A binding site made mostly of helices, with aliphatic side chains lying among amides, hydroxyls and charges, poses a double problem: a partner must cover the nonpolar surface while compensating any polar groups that it cuts off from water. Here the site belonged to a DUF3077 domain-containing protein from Pseudomonas, and the partner was a 67-residue minibinder.

Target sequence: MDFFESSFLEDESMRPKNSTTLLAKQAPLLTRVQEFHEAYSAGECFFSVSSGIPVGDALNEASAILGAAESVSSKLQDDGLDANGVYCIRLMIKAAQALINAGIVSVEHAGYQEGFQ

Starting binder sequence: MTKEEIEKKLKAHEEILKRLQEENGISGEEAAEKAKKALKGDIEISPREFLIFIFSLAVELHKKLLS

Predicted complex (target, then binder):
């Protein structure tokens, strides 16, 4: 019985090739590559989250970015955000999103391996 | 990261998410739906609504790390 919880967060990157033995022996959860900030060319992005980063570290960084973006947006409401401020805040949020998504994909992949145990 | 560290951060994120939802009158689910529509077309999503969506994803990931 397939549970749907992973379907709306998944794409083809969730299909690891015959690496079950190697991946099952790597206890730490590591990020998978996650591109963000779309370029003018369709399907290309200016930035990406690197693979191989411990998910805990990626999540800590995403938390720091989100906290900073929340704080800046809140403090500047009275002074007004100009177009540059809005752009910066949105880019920060996109980076945090990519870090989180890179970790979610990895956690769902590790769930396959823990089901074996 | 230890389970205690994950639990502490999860609780902190849930508190921030709750505050943001109350302040902005929108739930994380509503923000996620708005973000999907914004990606498809001309509807706008504010930076704070976007934050609510992404904080809700952070909460989800913390919960998955604990399970």
């Amino acid at each position: 019985m397939d549970f749907f919880e992973s379907s709306f967060l998944e794409d083809e990157s969730m299909r690891p090739k015959n690496s079950t033995t190697l991946l099952a022996k790597q206890a730490p959860l590591l990020t998978r590559v996650q591109e963000f900030h779309e370029a003018y060319s369709a399907g290309e992005c200016f930035f990406s989250v690197s693979s191989g980063i411990p998910v805990g570290d990626a999540l800590n960084e995403a938390s720091a970015i989100l906290g900073a973006a929340e704080s800046v947006s809140s403090k500047l409401q009275d002074d007004g955000l100009d177009a540059n401020g809005v752009y910066c805040i949105r880019l920060m949020i996109k980076a945090a999103q990519a870090l989180i998504n890179a970790g979610i994909v990895s956690v769902e992949h590790a769930g396959y391996q823990e089901g074996f145990q | 990261m230890t389970k205690e560290e994950i639990e502490k951060k999860l609780k902190a994120h849930e508190e921030i998410l709750k505050r943001l939802q109350e302040e902005n009158g929108i739930s994380g689910e509503e923000a996620a739906e708005k973000a999907k529509k914004a990606l498809k077309g001309d509807i706008e999503i504010s930076p704070r609504e976007f934050l609510i969506f992404i904080f809700s994803l952070a909460v989800e990931l913390h919960k998955k790390l604990l399970s």

All structures and binding outcomes were computed, and none was observed experimentally. Each candidate was made from and compared with the reference, the best design up to that point.

## Candidate 1

Once Glu60Ser was made in helix 3, the binder was predicted to grip the target about as tightly as the starting design. Neither could be placed reliably on the target, so no contacts could be compared. The starting design remained the reference.

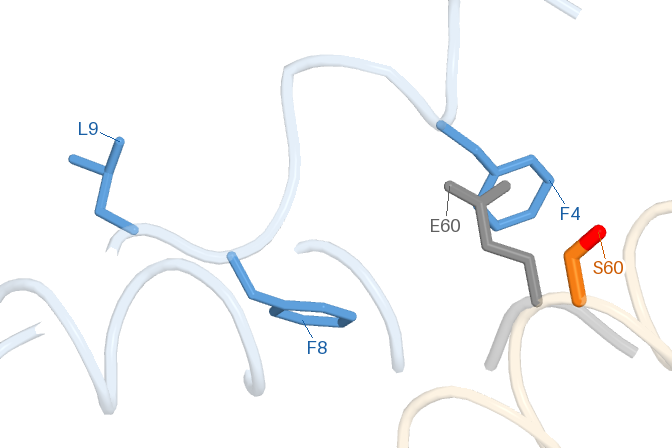
Glu60Ser, with the old side chain in gray, the new one in orange, and target Phe4, Phe8 and Leu9 in blue. In every panel, a dashed line is a polar contact in that particular model; the text follows the consensus of the predictions, so the two can differ.

## Candidate 2

Introducing Ser46Phe + Ala58Ile + Glu60Asn + Leu65Asn lowered predicted binding. The changes, one in a loop and the rest in helix 3, left the binding mode unresolved, and no contacts explained the loss. None was kept.

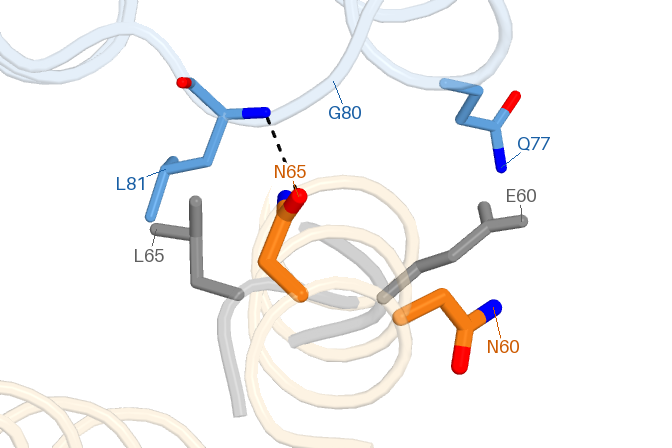
Leu65Asn and Glu60Asn with target Gln77, Gly80 and Leu81, the old binder superimposed on the new pose.

## Candidate 3

For binding to the target, Arg19Met was predicted to be detrimental. It removed a positive charge from helix 1, but with both placements uncertain, no lost partner could be identified. The binder kept Arg19.

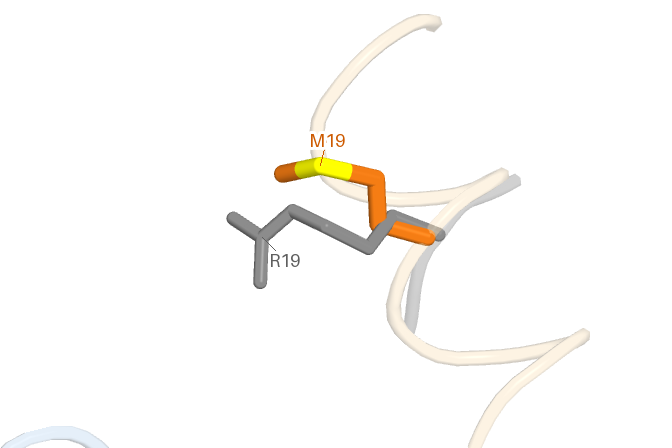
Arg19Met, with the old binder superimposed on the new pose and no target residue near enough to draw.

## Candidate 4

With His62Tyr in place, the binder was predicted to hold the target more tightly than the reference did. A defined binding mode emerged, with the tyrosine on helix 3 resting against target Leu59. Its larger, more hydrophobic ring probably suited that aliphatic surface better than imidazole did. This candidate became the reference.

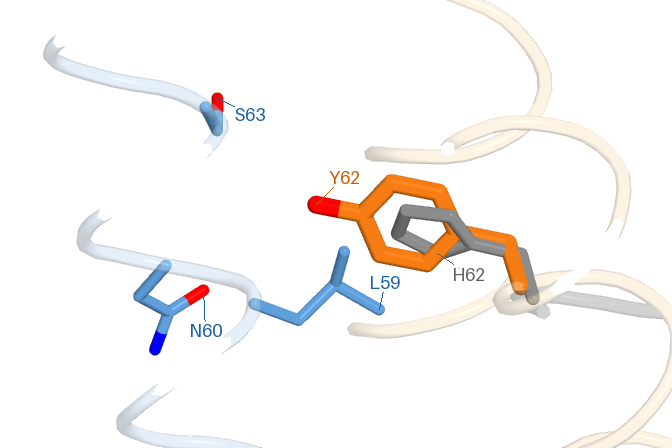
His62Tyr with target Leu59, Asn60 and Ser63.

## Candidate 5

Introducing Leu20Gln + Leu61Phe sharply lowered predicted binding. Binder Leu20, in helix 1, had lain against target Glu70, and Leu61, in helix 3, among target Leu59, Ile100, Gly103, Ile104 and Val107. The candidate had no dependable placement and was discarded. A rigid ring may have crowded that nonpolar patch, although the glutamine could also have been responsible.

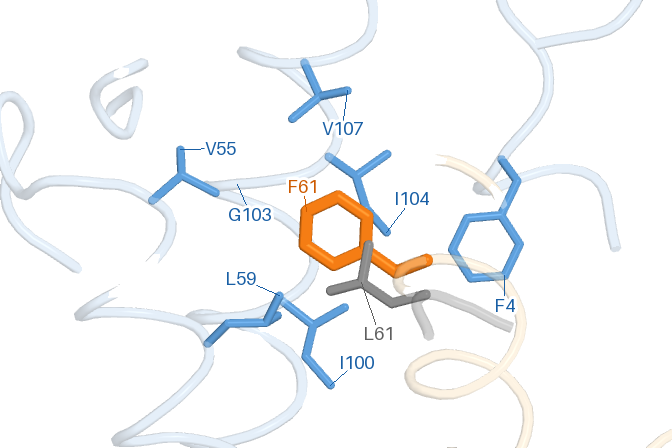
Leu61Phe with target residues including Leu59, Ile100, Gly103, Ile104 and Val107.

## Candidate 6

For modelled binding, Arg19Lys + Leu20Phe was strongly detrimental. In the reference, both binder residues engaged target Glu70, Arg19 through a salt bridge and Leu20 through packing. Afterwards the binding mode was undefined, despite the conserved charge. Lysine's shorter reach or phenylalanine's bulk might have been the cause, and neither was kept.

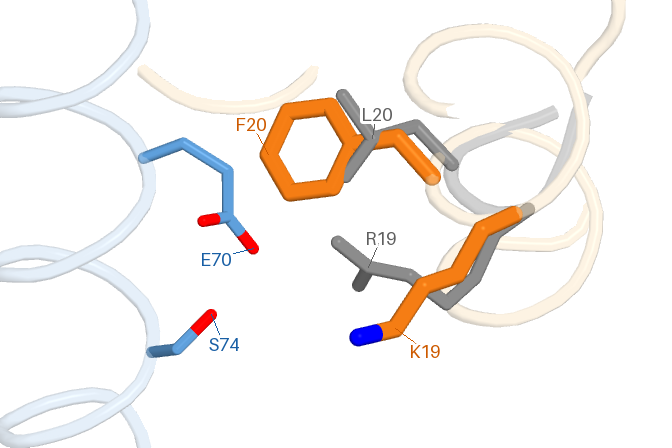
Leu20Phe and Arg19Lys with target Glu70 and Ser74.

## Candidate 7

Once Leu61Met was made, the computed grip was tighter than that of the reference. The methionine retained contact with target Leu59, Gly103, Ile104 and Val107, though not Ile100 in this model, and binder Phe55 gained packing against target Glu70. A flexible, unbranched side chain may have let helix 3 settle more comfortably. The change was carried forward.

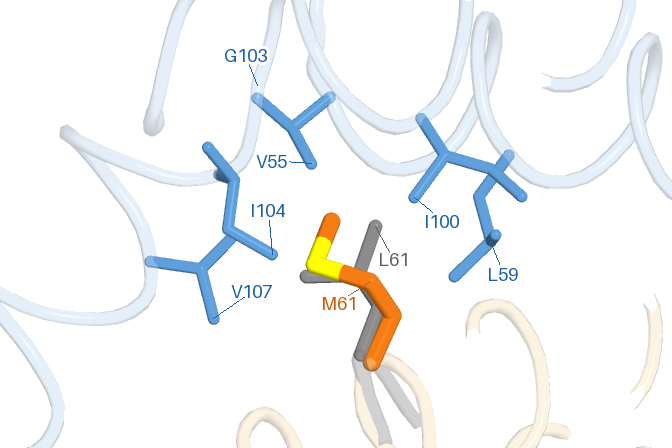
Leu61Met with target Val55, Leu59, Ile100, Gly103, Ile104 and Val107.

## Candidate 8

Introducing Arg48Lys + Phe50Leu in helix 3 greatly reduced predicted binding. Binder Arg48 had hydrogen-bonded to target Ser73 and leaned on Gln77, whereas lysine merely touched Ser73. Binder Phe50 had spanned target Ile93 and Lys94, whereas leucine reached only Ile93. Both smaller side chains gave up interactions, so either could have contributed. The reference stood.

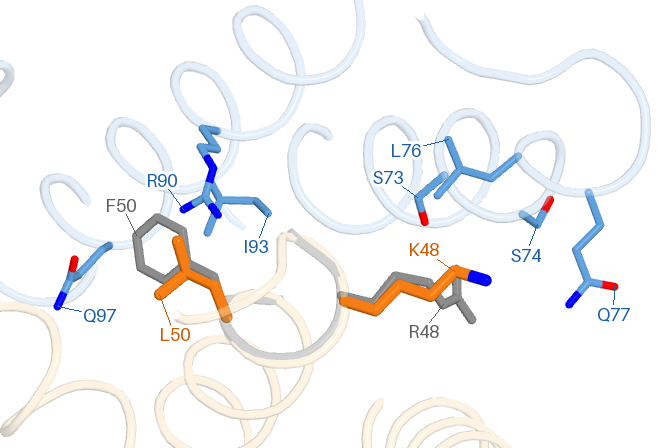
Arg48Lys and Phe50Leu with target residues including Ser73, Gln77 and Ile93.

## Candidate 9

For binding, Ser46Trp was predicted to be harmful. The loop serine had only grazed target Arg90. Tryptophan reached target Leu81, and binder Arg48 gained packing against target Ser73, but binder Met1, Pro47 and Phe55 parted from target Asn60, Arg90 and Glu70, respectively. Accommodating the indole apparently cost more than it returned, and the serine was retained.

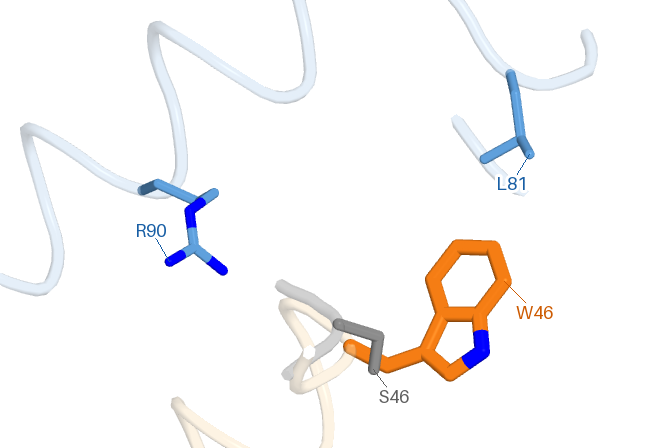
Ser46Trp with target Leu81 and Arg90.

## Candidate 10

With Ile6Ala + Phe53Tyr made, the binder was expected to grip more tightly than the reference. Binder position 6, in helix 1, had no persistent target contact before or after, and either ring at position 53, in helix 3, only brushed target Gln97. Binder Met1 lost contact with target Asn60. The contacts did not explain the gain, but both changes entered the reference.

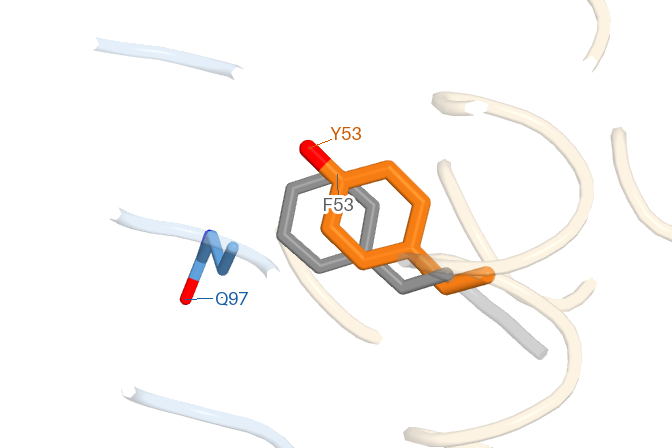
Phe53Tyr with target Gln97.

## Candidate 11

Introducing Met1Tyr + Glu4Thr + Met61Tyr lowered computed binding severely and left no reliable placement. Binder Met1 had touched target Gly56, binder Glu4 had no regular partner, and binder Met61 had covered target Leu59, Ile100, Gly103, Ile104 and Val107. As in candidate 5, a ring at binder position 61 was a plausible but unisolated cause. The set was dropped.

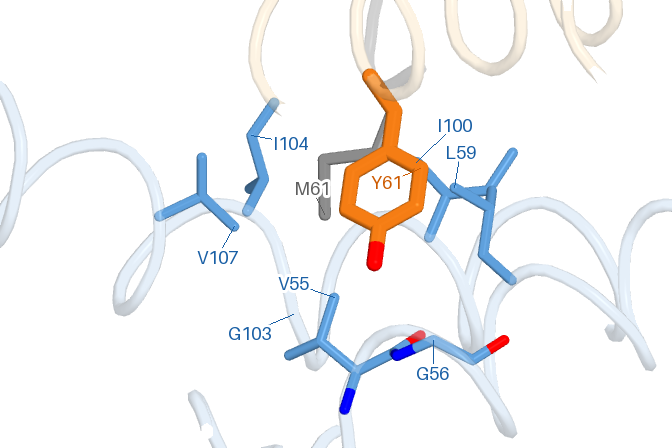
Met61Tyr superimposed on the earlier design's pose, with target residues including Leu59, Ile100, Ile104 and Val107.

## Candidate 12

For predicted binding, Pro47Phe + Met61Ile was highly detrimental. At the start of helix 3, phenylalanine kept proline's contacts with target Val86 and Arg90 and added Ser73, Leu81 and Ile89, while the hydrogen bond from binder Arg48 moved to the backbone of target Ser73. Binder Ile61 lacked methionine's contact with target Gly103. Crowding by the ring or a poor fit of the β-branched isoleucine may have outweighed the added packing. Neither was kept.

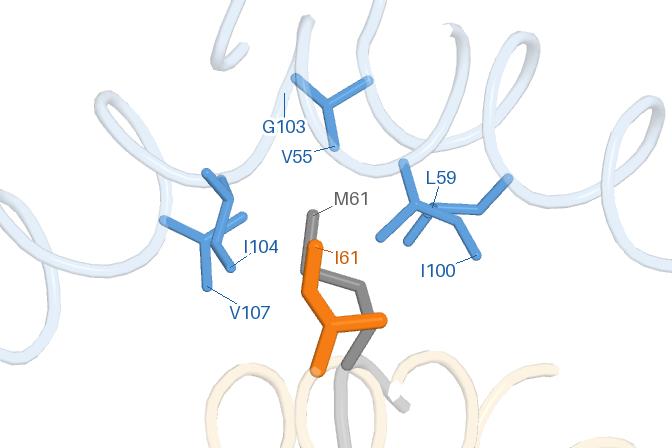
Met61Ile with target residues including Leu59, Ile100, Gly103 and Ile104.

## Candidate 13

Once Gly28Ala + Pro47Ile + Leu57Arg + Glu60Ser was made, the modelled grip tightened. Binder Ile47 added target Ile89 to proline's partners. Binder Arg57, in helix 3, preserved leucine's packing against target Ile100 and hydrogen-bonded to Asn101, as suits an aliphatic stem with a polar tip. Binder positions 28 and 60 made no lasting contacts, while Arg48 lost its bond to target Ser73 and Met61 its contact with target Ile100. No change could be credited alone, and all were carried forward.

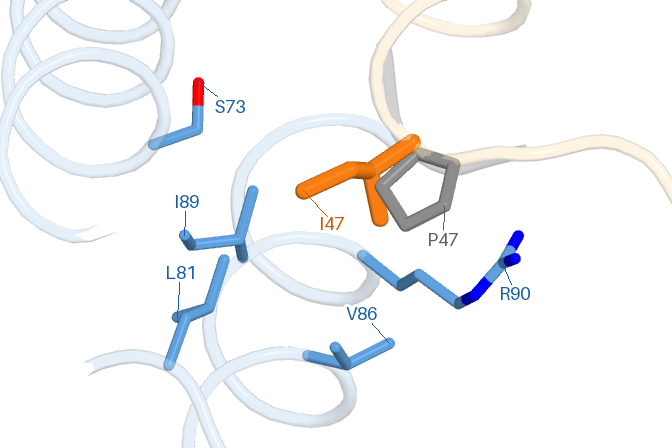
Pro47Ile with target Ser73, Leu81, Val86, Ile89 and Arg90.

## Candidate 14

Introducing Lys9Arg in helix 1 left predicted binding essentially intact. Lysine had skimmed target Asn60 and Ser63, and arginine lay more firmly against Asn60, apparently without much benefit. The reference was unchanged.

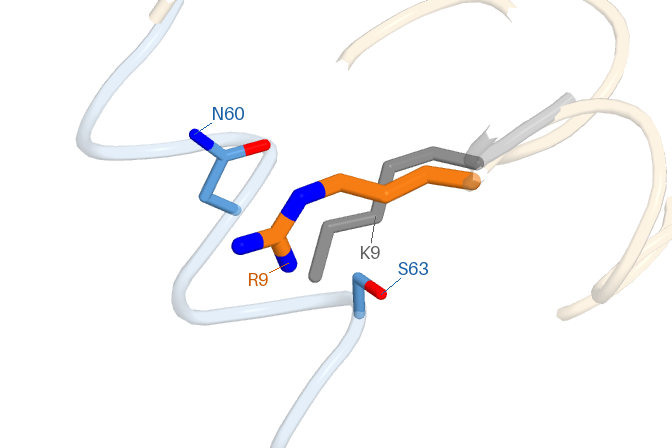
Lys9Arg with target Asn60 and Ser63.

## Candidate 15

For binding to the target, Lys9Arg + Ile54Gln + Lys64Tyr was predicted to be beneficial. Binder Arg9 now hydrogen-bonded to target Ser63 and the backbone of Asn60. In helix 3, Gln54 gave up isoleucine's packing against target Ile93 and Ala96, kept Leu66 and Gln97, and hydrogen-bonded to the latter. Binder Tyr64 traded lysine's contact with target Ile104 and salt bridge to Glu108 for packing against Val107 and Tyr112.

Elsewhere, binder Ser60 gained a hydrogen bond to target Tyr112, and binder Phe50 and Met61 reached target Gln97 and Ile100, respectively. Because Lys9Arg alone had been neutral, the gain probably required at least one of its companions. This candidate became the reference.

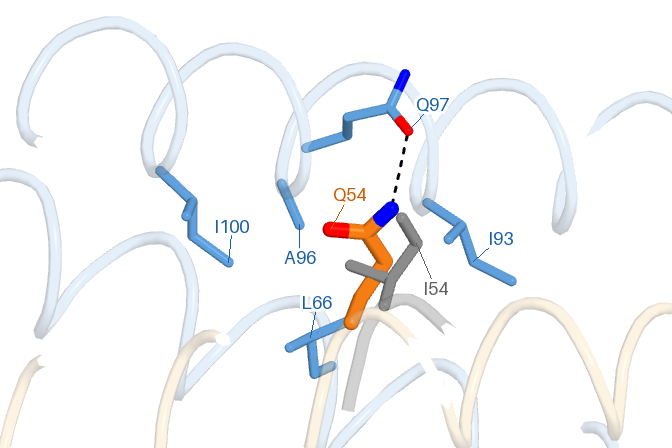
Ile54Gln with target Leu66, Ile93, Ala96, Gln97 and Ile100.

## Candidate 16

With Glu29Tyr + Arg57Val + Ser60Met in place, the predicted grip was looser than that of the reference. Binder position 29, in helix 2, lost contact with target Phe116. Valine lacked arginine's hydrogen bond to target Asn101 and salt bridge to Glu114, and scarcely reached Ile100 and Ile104. Methionine did not replace serine's bond to target Tyr112. The binder shifted, and its Gln54 lost the bond to target Gln97, suggesting that the polar links had helped to position helix 3. The changes were rejected.

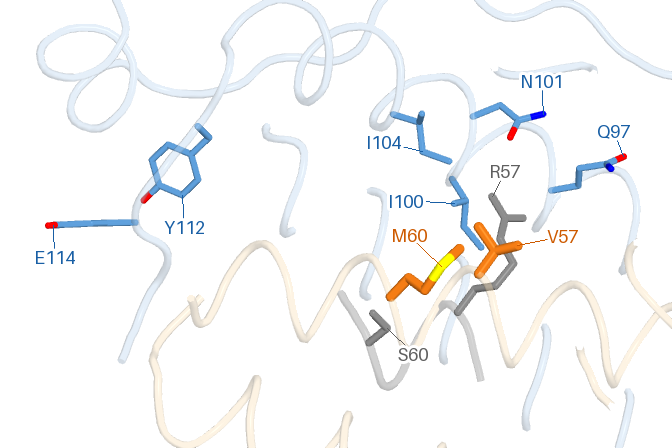
Arg57Val and Ser60Met with target residues including Ile100, Asn101, Tyr112 and Glu114.

## Candidate 17

Introducing Arg9Lys + Gln54Ile + Tyr62Leu lowered predicted binding. Lysine hydrogen-bonded to target Asn60 but lost arginine's bonds to its backbone and to Ser63. Isoleucine regained target Ile93 and Ala96 at the expense of the bond to Gln97. Leucine kept target Leu59 but lacked tyrosine's contact with Ser63 and bond to Asn60. Binder Ser60 also lost its bond to target Tyr112. The added nonpolar packing seemingly failed to offset these losses, and the reference stood.

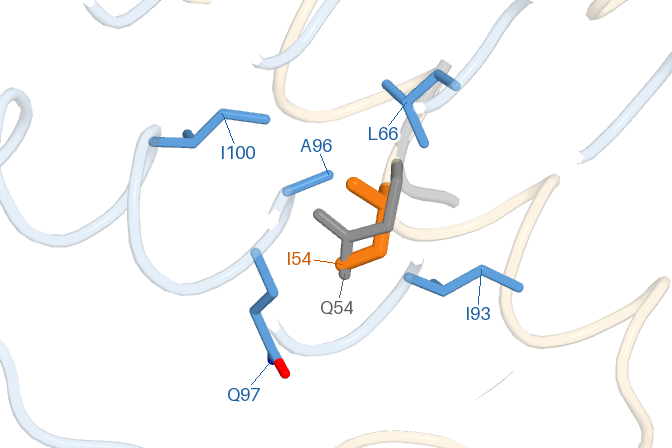
Gln54Ile with target Leu66, Ile93, Ala96, Gln97 and Ile100.

## The resulting design and its interface

Candidate 15 was the best overall, with a confidently modelled interface and far better predicted binding than the starting design. It carried Ile6Ala + Lys9Arg + Gly28Ala + Pro47Ile + Phe53Tyr + Ile54Gln + Leu57Arg + Glu60Ser + Leu61Met + His62Tyr + Lys64Tyr.

Final binder sequence: MTKEEAEKRLKAHEEILKRLQEENGISAEEAAEKAKKALKGDIEISIREFLIYQFSRAVSMYKYLLS

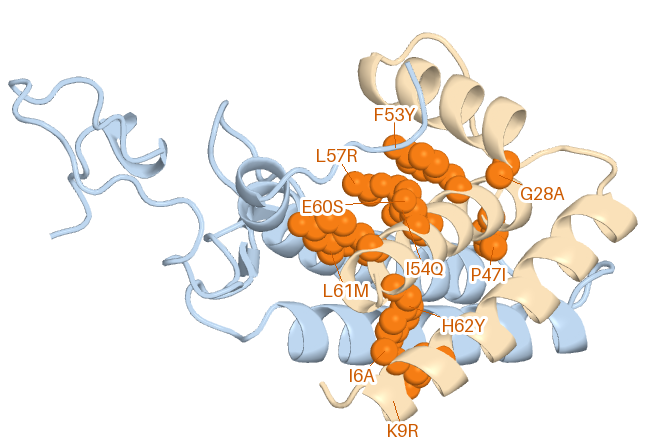
The whole final complex, with the target in pale blue, the binder in pale orange and side chains that differ from the start as orange spheres.

The predictions favored a binder whose helix 3 laid hydrophobic side chains along the target's helices. Binder Ile47, Phe50, Leu51 and Phe55 covered the surface around target Val86, Ile89, Ile93 and Leu66, while binder Met61, Tyr62 and Tyr64 covered that around target Leu59, Ile104, Val107 and Tyr112. The clearest preferences, each isolated by a single change, were for flexible methionine at binder position 61 and tyrosine at 62.

The favored design also met the neighboring polar groups, pairing binder Arg9 with target Asn60 and Ser63, binder Arg19 with target Glu70, binder Gln54 with target Gln97, binder Arg57 with target Asn101 and Glu114, and binder Ser60 with target Tyr112. Support for these pairings came mostly from combined changes.

In the binder, the predictions disfavored tryptophan at position 46 and methionine at 19. Less certainly, because other changes accompanied them, they disfavored aromatic or β-branched residues at 61, replacement of Leu20, smaller side chains at 48 and 50, and nonpolar replacements for Arg57 and Ser60. Added bulk was not favored when its new contacts came at the expense of those already holding the modelled interface together.